The flagellar protein FlgN from a Planctomycetaceae bacterium posed a problem of mixed chemistry. Its largely helical binding site interspersed leucine, isoleucine and methionine with charged side chains of both signs, so a partner had to cover greasy surface without stranding charges away from water.

Target sequence: MQTLDQETALCNALEQSGREYARAIGELDVLMSVLAGGTGDEQTALQLQRLAVRTRDTEARVTPLREQWKAHGKMPGYRLREVMASQERLLGELIQRIDDIERVAREARDQLIPRIDKTTQTREMRSAYARSIRHATE

The starting binder, a 74-residue minibinder with two helices: DDDDDDSSVSLLFFFKKEIISVILFELSEIAALYSPMYEYERKDNGGSDGDEEKKKAKKKISKYTKKLEKLFFQ

Folding the sequences together gives this model.
């Protein structure tokens, strides 16, 4: 159990986590292009879900190393502080992309709803039934 | 079920909820990495170089946290 090895292992894991955040940012940019082009579908939603799961898996991998580091109560060294700053920057970019894709997805949904609304108007009973089922499952 | 718009909204909401919770956790963990340096208590020492770095990180994390909370509750 060497403190230097633990900080190095944490830095390595955080750098890998940062690469996964950068990958997620790039994937969100691609998905936004798909949604803006009006071709979003079930596959797009599955890709978003998969992205969220992968991000959670990345966080879970780092957690035990962080807990070991925090238990020692040491001040983070230069490399760890640089990696922390890099992660802050990447998380900020990720937050912006989430805001962007939520807006793009909502705009795409609004375009679809007016087109579908006429059909569902004649099938209003089905829509009300589906919402009633949703209430029952809560 | 048959409501694509309801399904699309539910999946988008799930995506937002999941990824925002991960980011909030990561931000809190970054802040916690500064905490072993006795900075939980806001002692008024003033003028410390380490204090400035922590204040900048804290402000940035607070800004991101507020933005995420707004997105989460939309």
């Amino acid at each position: 159990m060497q403190t230097l090895d633990q900080e190095t292992a944490l830095c390595n894991a955080l750098e890998q986590s940062g690469r996964e955040y950068a990958r997620a940012i790039g994937e969100l940019d691609v998905l936004m292009s798909v949604l803006a082009g009006g071709t979003g579908d079930e596959q797009t939603a599955l890709q978003l879900q998969r992205l969220a799961v992968r991000t959670r898996d990345t966080e879970a991998r780092v957690t035990p190393l962080r807990e070991q580091w925090k238990a020692h109560g040491k001040m983070p060294g230069y490399r760890l502080r640089e990696v922390m700053a890099s992660q802050e920057r990447l998380l900020g970019e990720l937050i912006q992309r989430i805001d962007d894709i939520e807006r793009v997805a909502r705009e795409a949904r609004d375009q679809l709803i007016p087109r579908i609304d006429k059909t569902t108007q004649t099938r209003e009973m089905r829509s009300a039934y589906a919402r009633s089922i949703r209430h029952a499952t809560e | 079920d048959d409501d694509d718009d309801d399904s699309s909204v539910s999946l988008l909401f799930f995506f937002k909820k999941e990824i925002i919770s991960v980011i909030l956790f990561e931000l809190s963990e970054i802040a916690a990495l500064y905490s072993p340096m006795y900075e939980y208590e806001r002692k008024d020492n003033g003028g410390s170089d380490g204090d400035e770095e922590k204040k900048k990180a804290k402000k940035k994390i607070s800004k991101y946290t507020k933005k995420l909370e707004k997105l989460f509750f939309q």

All structures and binding effects described here came from computational prediction, and none was measured. A script chose the substitutions, applying each set to the best design so far, called the parent. Substituted residues belong to the binder, and the residues they touched belong to the target.

## Design 1

The first design combined p.Leu12Phe, p.Lys16Glu and p.Ala57Lys. Binder Lys16 had formed a salt bridge with target Glu102, while Leu12 and Ala57 only grazed the target. Binding-wise, the variant was predicted to be impaired. It could not be placed with confidence, but an acid facing Glu102 plausibly turned attraction into repulsion.

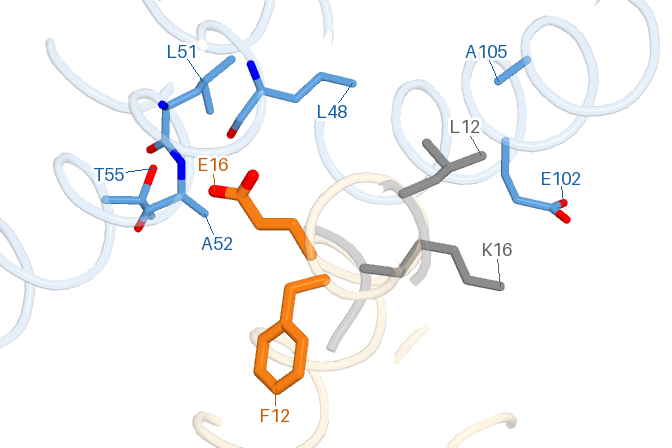
Substitutions p.Lys16Glu and p.Leu12Phe, overlaid on the parent's pose near target Leu48, Glu102 and Ala105, with old side chains gray, new ones orange and target residues blue. These views use one predicted model apiece and draw its polar contacts as dashes; the description keeps to bonds found in a majority of the models.

## Design 2

Next came p.Val9Gly, p.Val22Gly, p.Phe25Asn and p.Glu53Ala. The old residues had touched, respectively, target Arg109, Thr55 and Arg56, Glu59, and Arg81, the last through a salt bridge. Following these substitutions, the target was predicted to be bound worse than by the parent. No reliable pose emerged. Every side chain shrank, and the flexible glycines may also have loosened the first helix.

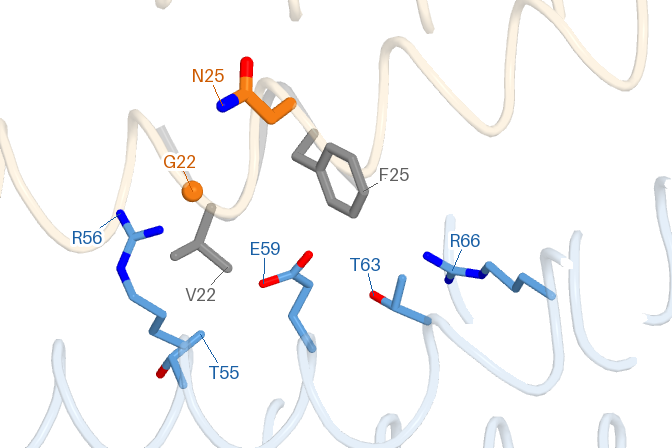
Substitutions p.Val22Gly and p.Phe25Asn, overlaid on the parent's pose near target Thr55, Arg56 and Glu59.

## Design 3

Three changes were made to the binder: p.Ile19Leu, p.Glu26Gln and p.Tyr34Leu. Ile19 had rested on target Ile98 and Tyr34 on Met84, while Glu26 paired with Arg66 despite lying near the like-charged Glu59. The predicted outcome for binding was a decline, with an uncertain pose. Neutralizing Glu26 may have cost more attraction than it relieved repulsion.

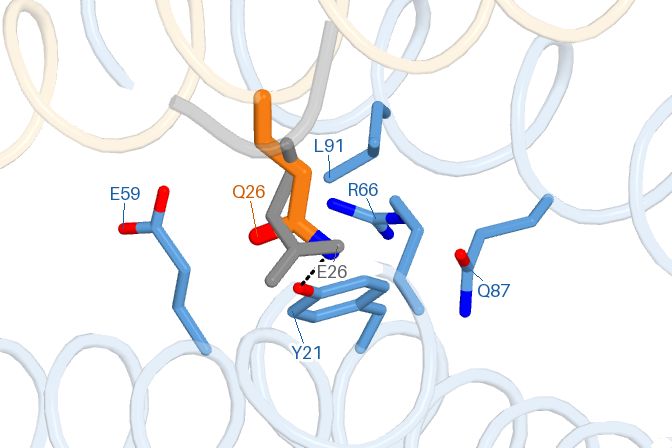
Substitution p.Glu26Gln near target Tyr21, Glu59 and Arg66.

## Design 4

This design carried p.Asp5Pro, p.Phe15Met, p.Phe25Gln and p.Glu26Gly. Binder Asp5 had no lasting contact, Phe15 lay against target Leu48, Phe25 against Glu59, and Glu26 bridged to Arg66. In binding terms, the variant was computed to be impaired. Its placement was unresolved, and losing two rings and a charge pair at once left several possible causes.

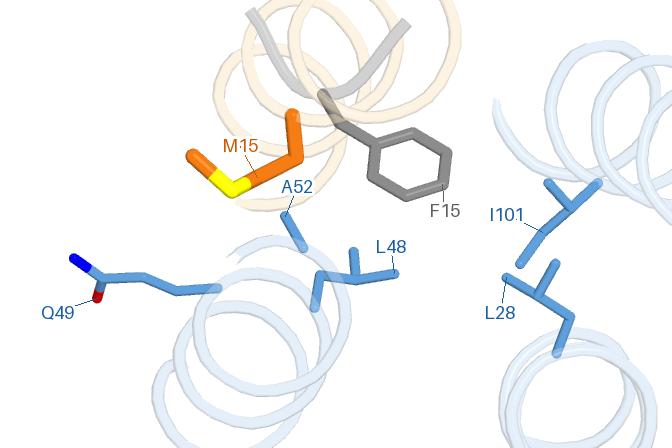
Substitution p.Phe15Met near target Leu28, Leu48 and Ala52.

## Design 5

The substitutions here were p.Asp5Glu, p.Phe14Val and p.Met37Arg. Binder Asp5 had been free, Phe14 leaned on target Gln49, and Met37, in the loop, met Met75 and Pro76. Afterwards, the target was expected to be bound less well than by the parent. Without a trustworthy pose, one could only suspect that valine reached too little surface or that arginine suited the nonpolar patch poorly.

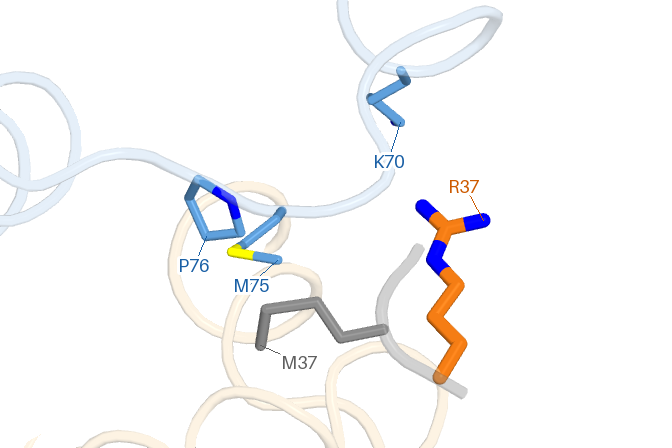
Substitution p.Met37Arg near target Lys70, Met75 and Pro76.

## Design 6

The binder's second helix received p.Glu53Arg, p.Ile61Leu and p.Tyr64Met. Glu53 had paired with target Arg81, Ile61 brushed Glu88, and Tyr64 covered Gly92 and Ile95. The modelled result was a decline in binding, with no dependable pose. Setting arginine opposite arginine was one likely cost, and removing the flat tyrosine ring another.

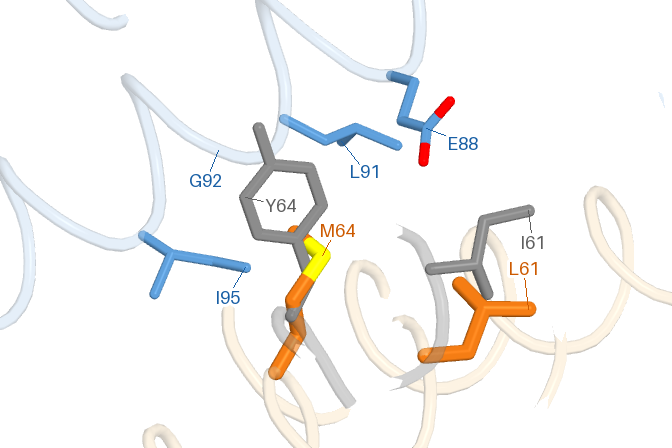
Substitutions p.Tyr64Met and p.Ile61Leu near target Glu88, Gly92 and Ile95.

## Design 7

A single substitution, p.Ser8Met, replaced a serine early in the binder's first helix that had no persistent contact. Binding-wise, the variant was predicted to be greatly improved, and it became the parent.

Met8 reached target Leu35, Gly40 and Asp41. The pose shifted, bringing binder Leu12 against Leu35 and Leu48 and pairing Asp6 with Arg109, while some contacts farther along the binder lapsed. The long, nonpolar side chain probably anchored this end of the helix on surface that serine could not reach.

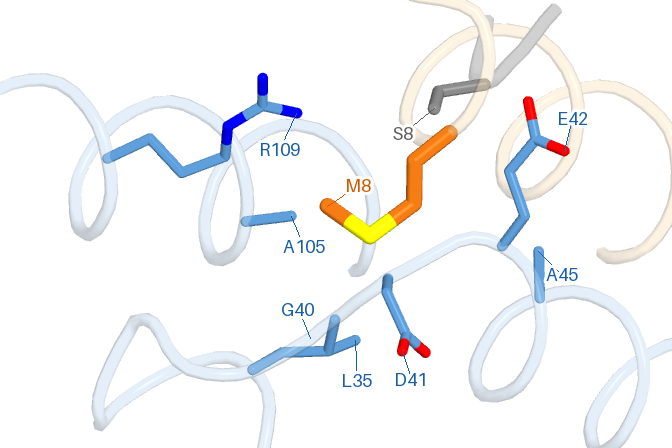
Substitution p.Ser8Met near target Leu35, Gly40 and Asp41.

## Design 8

The new parent received p.Val9Ala, p.Leu27Phe, p.Pro36Ala and p.Met37Phe. Binder Val9 had touched target Glu102, Leu27 met Glu88 and Leu91, Pro36 met Met75, and Met37 skimmed Lys70 and Gly73. Following these substitutions, the target was predicted to be bound far worse than by the parent. The pose was uncertain, so crowding by the new rings remained only a guess.

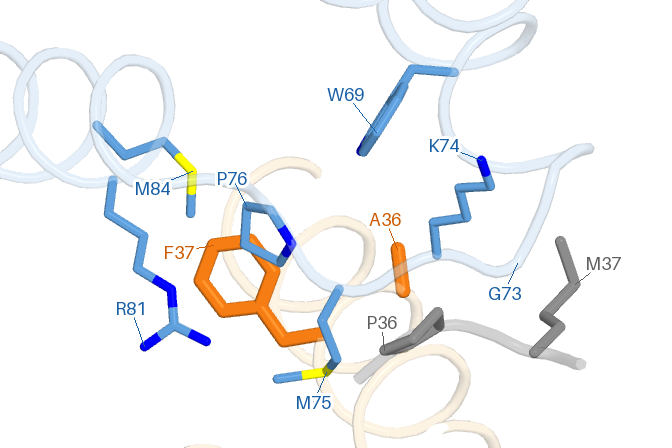
Substitutions p.Met37Phe and p.Pro36Ala, overlaid on the parent's pose near target Gly73, Met75 and Pro76.

## Design 9

Four changes were made to the binder: p.Val9Phe, p.Ile23Asp, p.Glu39Gln and p.Lys60Met. Val9 had touched target Glu102, Ile23 nestled among Leu91, Leu94 and Ile95, Glu39 was free, and Lys60 paired with Glu88. The computed outcome for binding was a steep decline, with no credible placement. Aspartate was the chief suspect, because burying a charge among hydrocarbon side chains strips away its water without compensation.

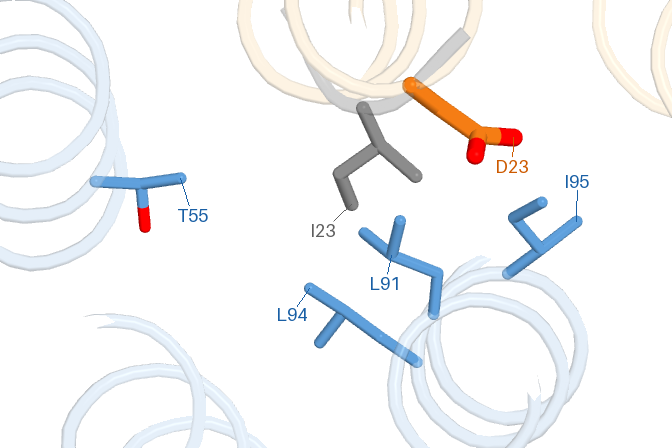
Substitution p.Ile23Asp near target Leu91, Leu94 and Ile95.

## Design 10

This design joined p.Lys16Met, p.Glu29Gln and p.Tyr38Met. Binder Lys16 had bridged to target Glu102 and hydrogen-bonded to the Asp99 backbone, Glu29 bridged to Lys70, and Tyr38 rested on Gly73. For binding, the variant was predicted to be impaired. In a shifted pose, Met16 touched Leu48, Ile98 and Ile101, Gln29 kept only Arg66, and Met38 disengaged. The nonpolar contacts apparently failed to repay the lost salt bridges, although Met8 also slipped off Leu35.

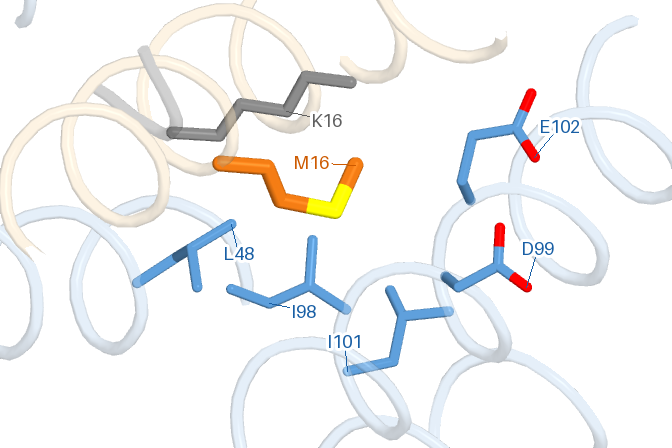
Substitution p.Lys16Met near target Leu48, Ile98 and Glu102.

## Design 11

The first helix took p.Leu11Val, p.Phe13Asn, p.Val22Phe and p.Ile30Leu. Binder Leu11 had touched target Ala45, Phe13 met Glu102, Val22 met Thr55, Arg56 and Glu59, and Ile30 met Met84 and Gln87. With these substitutions, the target was predicted to be bound better than by the parent, and all four were carried forward.

Phe22 added Tyr21, Val11 added Leu48, Leu30 traded Gln87 for Glu88, and Asn13 left the interface. As the pose shifted, binder Phe15 gained Leu28, Leu51 and Ala52, though Asp6 lost its salt bridge. Fuller nonpolar packing was the likely benefit, but no single substitution could be credited.

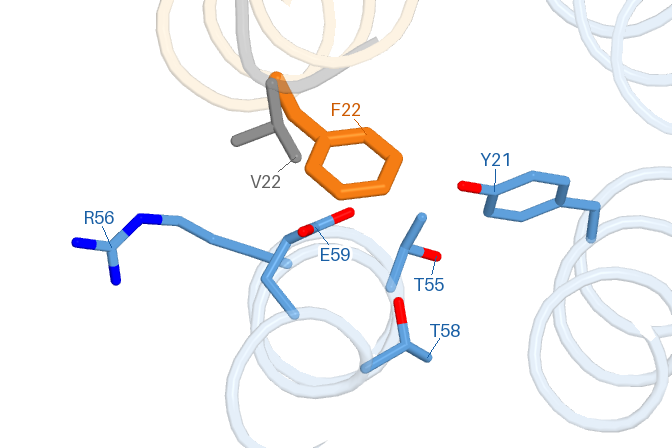
Substitution p.Val22Phe near target Tyr21, Thr55 and Arg56.

## Design 12

One change was made to the binder: p.Glu29Pro. Glu29, within the first helix, had lain against target Arg66 and paired with Lys70, close to the like-charged Glu67. The predicted outcome for binding was a sharp decline, and no convincing pose was found. Proline lacks the backbone hydrogen that a helix needs, so it probably distorted the helix besides removing the charge.

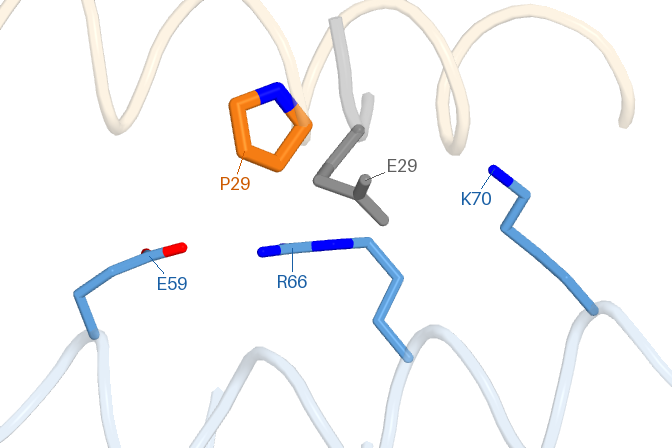
Substitution p.Glu29Pro near target Glu59, Arg66 and Lys70.

## Design 13

Here the substitutions were p.Ile19Met, p.Lys60Thr and p.Phe73Ala. Binder Ile19 had touched target Thr55 and Ile98, Lys60 bridged to Glu88, and Phe73 had no stable contact. Binding-wise, the variant was modelled as improved, and it became the parent.

Met19 extended to Ala52, Thr60 hydrogen-bonded to Glu88, and Ala73 stayed clear. Binder Tyr64 also gained Glu88, and Glu26 no longer lay close to Glu59. Flexible methionine and a short polar partner for Glu88 may both have fitted better, though their effects were not separated.

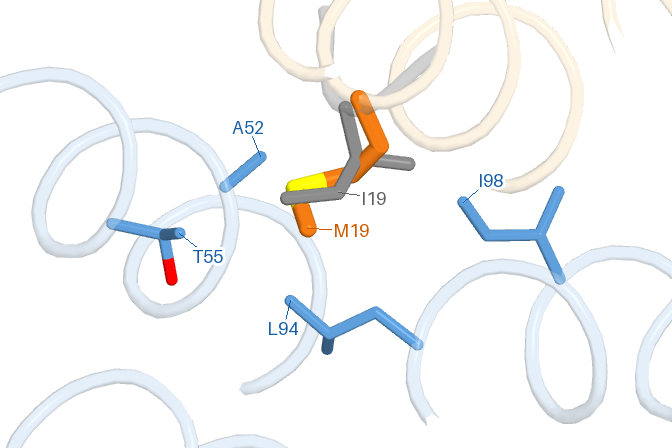
Substitution p.Ile19Met near target Ala52, Thr55 and Ile98.

## Design 14

The lone substitution p.Leu33Trp replaced a binder leucine that had rested on target Met84. Following it, the target was predicted to be bound worse than by the parent. Trp33 added Leu10, Trp69, Pro76 and Leu80, yet the hydrogen bonds from binder Glu26 to Tyr21 and from Thr60 to Glu88 disappeared. The bulky ring may have gained its contacts by disturbing the fit elsewhere.

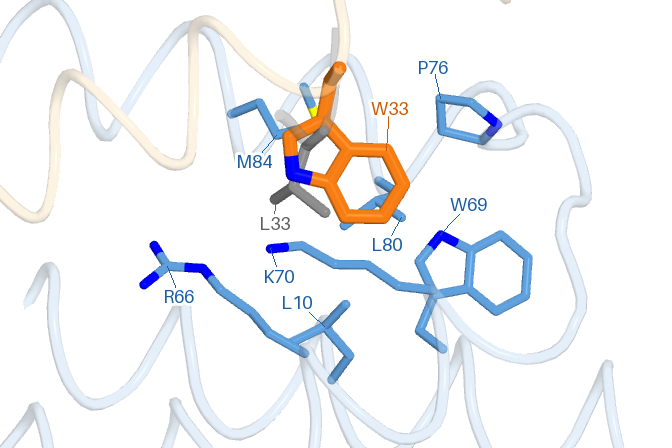
Substitution p.Leu33Trp near target Trp69, Leu80 and Met84.

## Design 15

The binder was altered by p.Lys17Arg, p.Glu26Gly and p.Lys56Gly. Neither lysine had a regular target contact, whereas Glu26 hydrogen-bonded to target Tyr21, bridged to Arg66 and touched Leu91. The expected outcome for binding was a large decline. Gly26 only grazed Tyr21 and Leu91, and binder Glu29 switched from Lys70 to Arg66. Losing the Glu26 network probably mattered, and glycines may also have destabilized both helices.

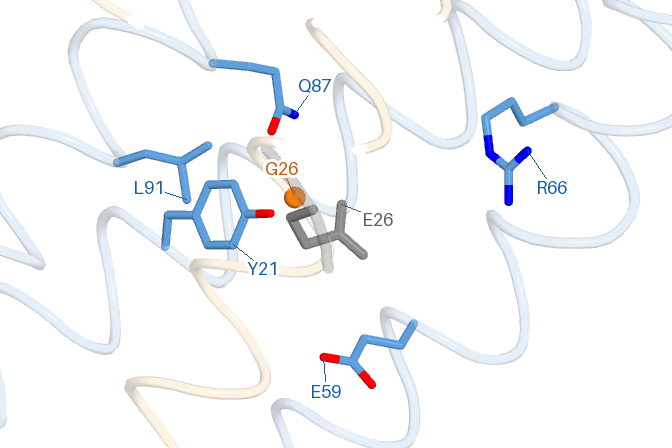
Substitution p.Glu26Gly near target Tyr21, Arg66 and Leu91.

## Design 16

This design combined p.Phe22Ile, p.Tyr34Val, p.Met37Asp and p.Leu68Met. Binder Phe22 had touched target Tyr21, Thr55 and Arg56, Tyr34 met Met84, Met37 covered Met75, Pro76 and Arg81, and Leu68 met Ile95. In binding terms, the variant was predicted to be severely impaired. Val34 and Met68 kept their partners, but Ile22 exchanged Tyr21 for Glu59 and Asp37 disengaged. Binder Glu26 lost its bond to Tyr21 and again approached Glu59, so lost packing and repulsion plausibly compounded.

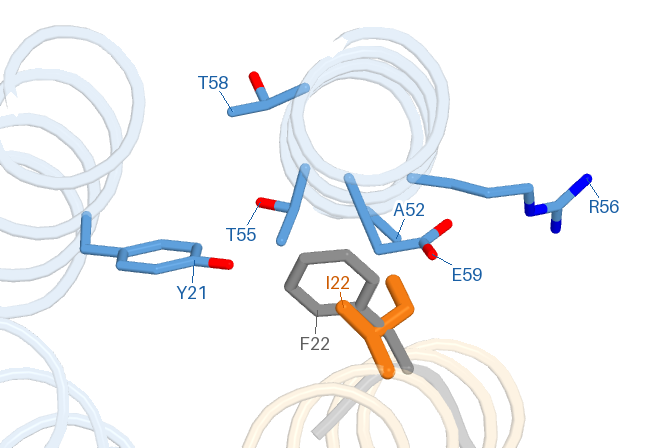
Substitution p.Phe22Ile near target Tyr21, Thr55 and Glu59.

## Design 17

The single substitution p.Glu18Thr replaced a binder residue that had held target Arg56 through a salt bridge and a backbone hydrogen bond. Afterwards, the target was predicted to be bound about as well as by the parent, which was retained. Thr18 lay against Ala52 and Arg56 with neither bond. The charge pair may have been worth little, as is common when water can compete, or new packing may have offset its loss.

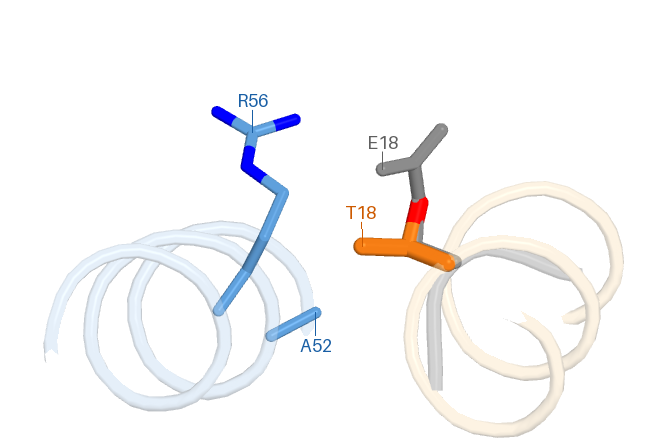
Substitution p.Glu18Thr near target Ala52 and Arg56.

## Design 18

Four changes were made to the binder: p.Phe15Tyr, p.Leu33Phe, p.Thr60Lys and p.Leu71Met. Phe15 had sat among target Leu28, Leu48, Leu51, Ala52 and Ile101, Leu33 touched Met84, Thr60 hydrogen-bonded to Glu88, and Leu71 met Asp99. The computed outcome for binding was a large decline.

Phe33 and Met71 gained neighbors, but Tyr15 lost Leu28, Leu51 and Ile101. Lys60 merely touched Glu88, and binder Met8 left Leu35. The tyrosine hydroxyl was probably ill suited to so nonpolar a pocket, although it was not tested alone.

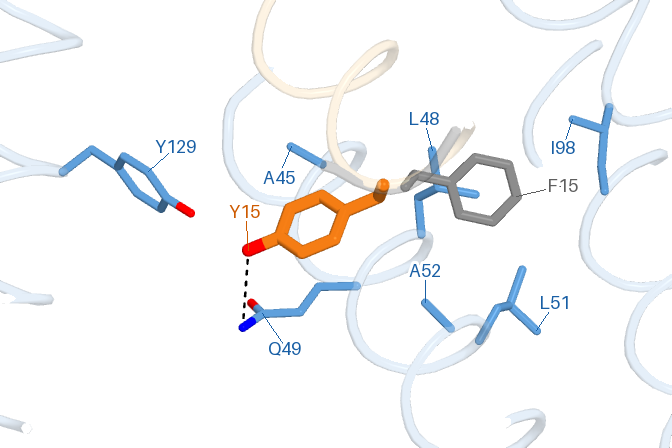
Substitution p.Phe15Tyr near target Leu48, Leu51 and Ala52.

## Design 19

This design carried p.Asp5Arg, p.Phe14Tyr, p.Glu26Asn and p.Thr60Lys. Binder Asp5 had brushed target Arg109, Phe14 leaned on Gln49, Glu26 bonded to Tyr21 and Arg66, and Thr60 to Glu88. Binding-wise, the variant was predicted to be impaired. Arg5 stayed marginal, Tyr14 lost contact, and Lys60 again formed no bond to Glu88. Asn26 hydrogen-bonded to Tyr21, Glu59 and Arg66, but these neutral bonds apparently did not make up for the lost salt bridge and the other changes.

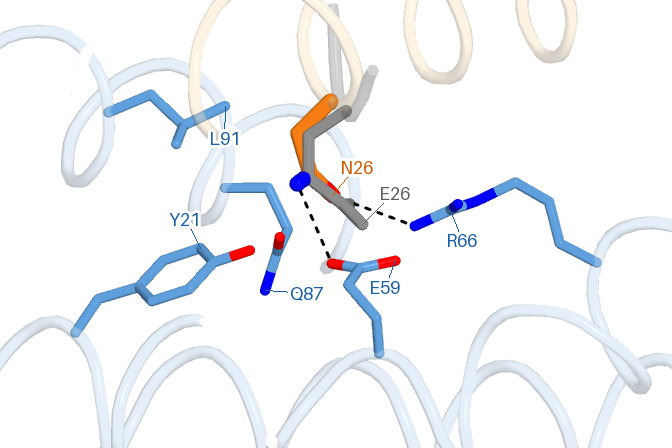
Substitution p.Glu26Asn near target Tyr21, Glu59 and Arg66.

## The best design and its lessons

Design 13 was the best overall, with a confidently modelled interface and predicted binding far better than at the start. It carried p.Ser8Met, p.Leu11Val, p.Phe13Asn, p.Ile19Met, p.Val22Phe, p.Ile30Leu, p.Lys60Thr and p.Phe73Ala.

Final sequence: DDDDDDSMVSVLNFFKKEMISFILFELSELAALYSPMYEYERKDNGGSDGDEEKKKAKKTISKYTKKLEKLFAQ

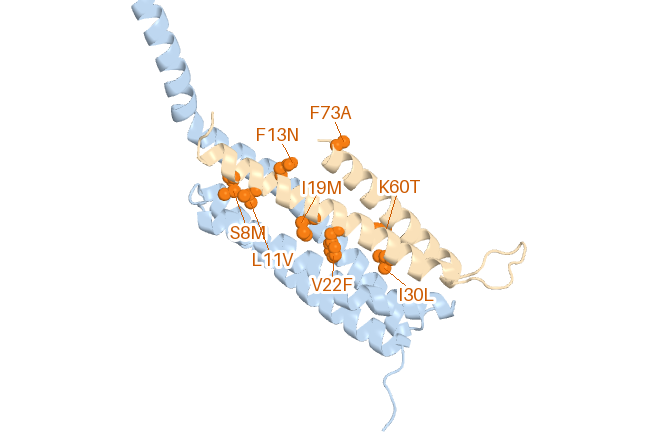
The whole final complex, with the target pale blue, the binder pale orange and side chains that differ from the start as orange spheres.

The predictions favored a nonpolar stripe along the binder's first helix. Met8, reaching target Leu35, was the only gain traced to one substitution. The stripe continued with Phe15 in the leucine-rich pocket, Met19 against Ile98, an aromatic ring at position 22 beside Tyr21, Ile23 among Leu91, Leu94 and Ile95, and leucines at 30 and 33 on Met84. Binder Met37 and Tyr64 added packing from the loop and second helix.

Around this stripe, the predictions favored complementary polar groups: binder Lys16 for target Glu102, Glu26 for Tyr21 and Arg66, Glu29 for Lys70, Glu53 for Arg81, and Thr60 for Glu88. Most of this evidence came from combined substitutions, while the charge at binder position 18 appeared dispensable.

They disfavored designs with reversed charges at salt bridges, polar groups in the nonpolar pockets, proline or glycine within the helices, or a bulky ring at binder position 33, where extra contacts came with weaker predicted binding.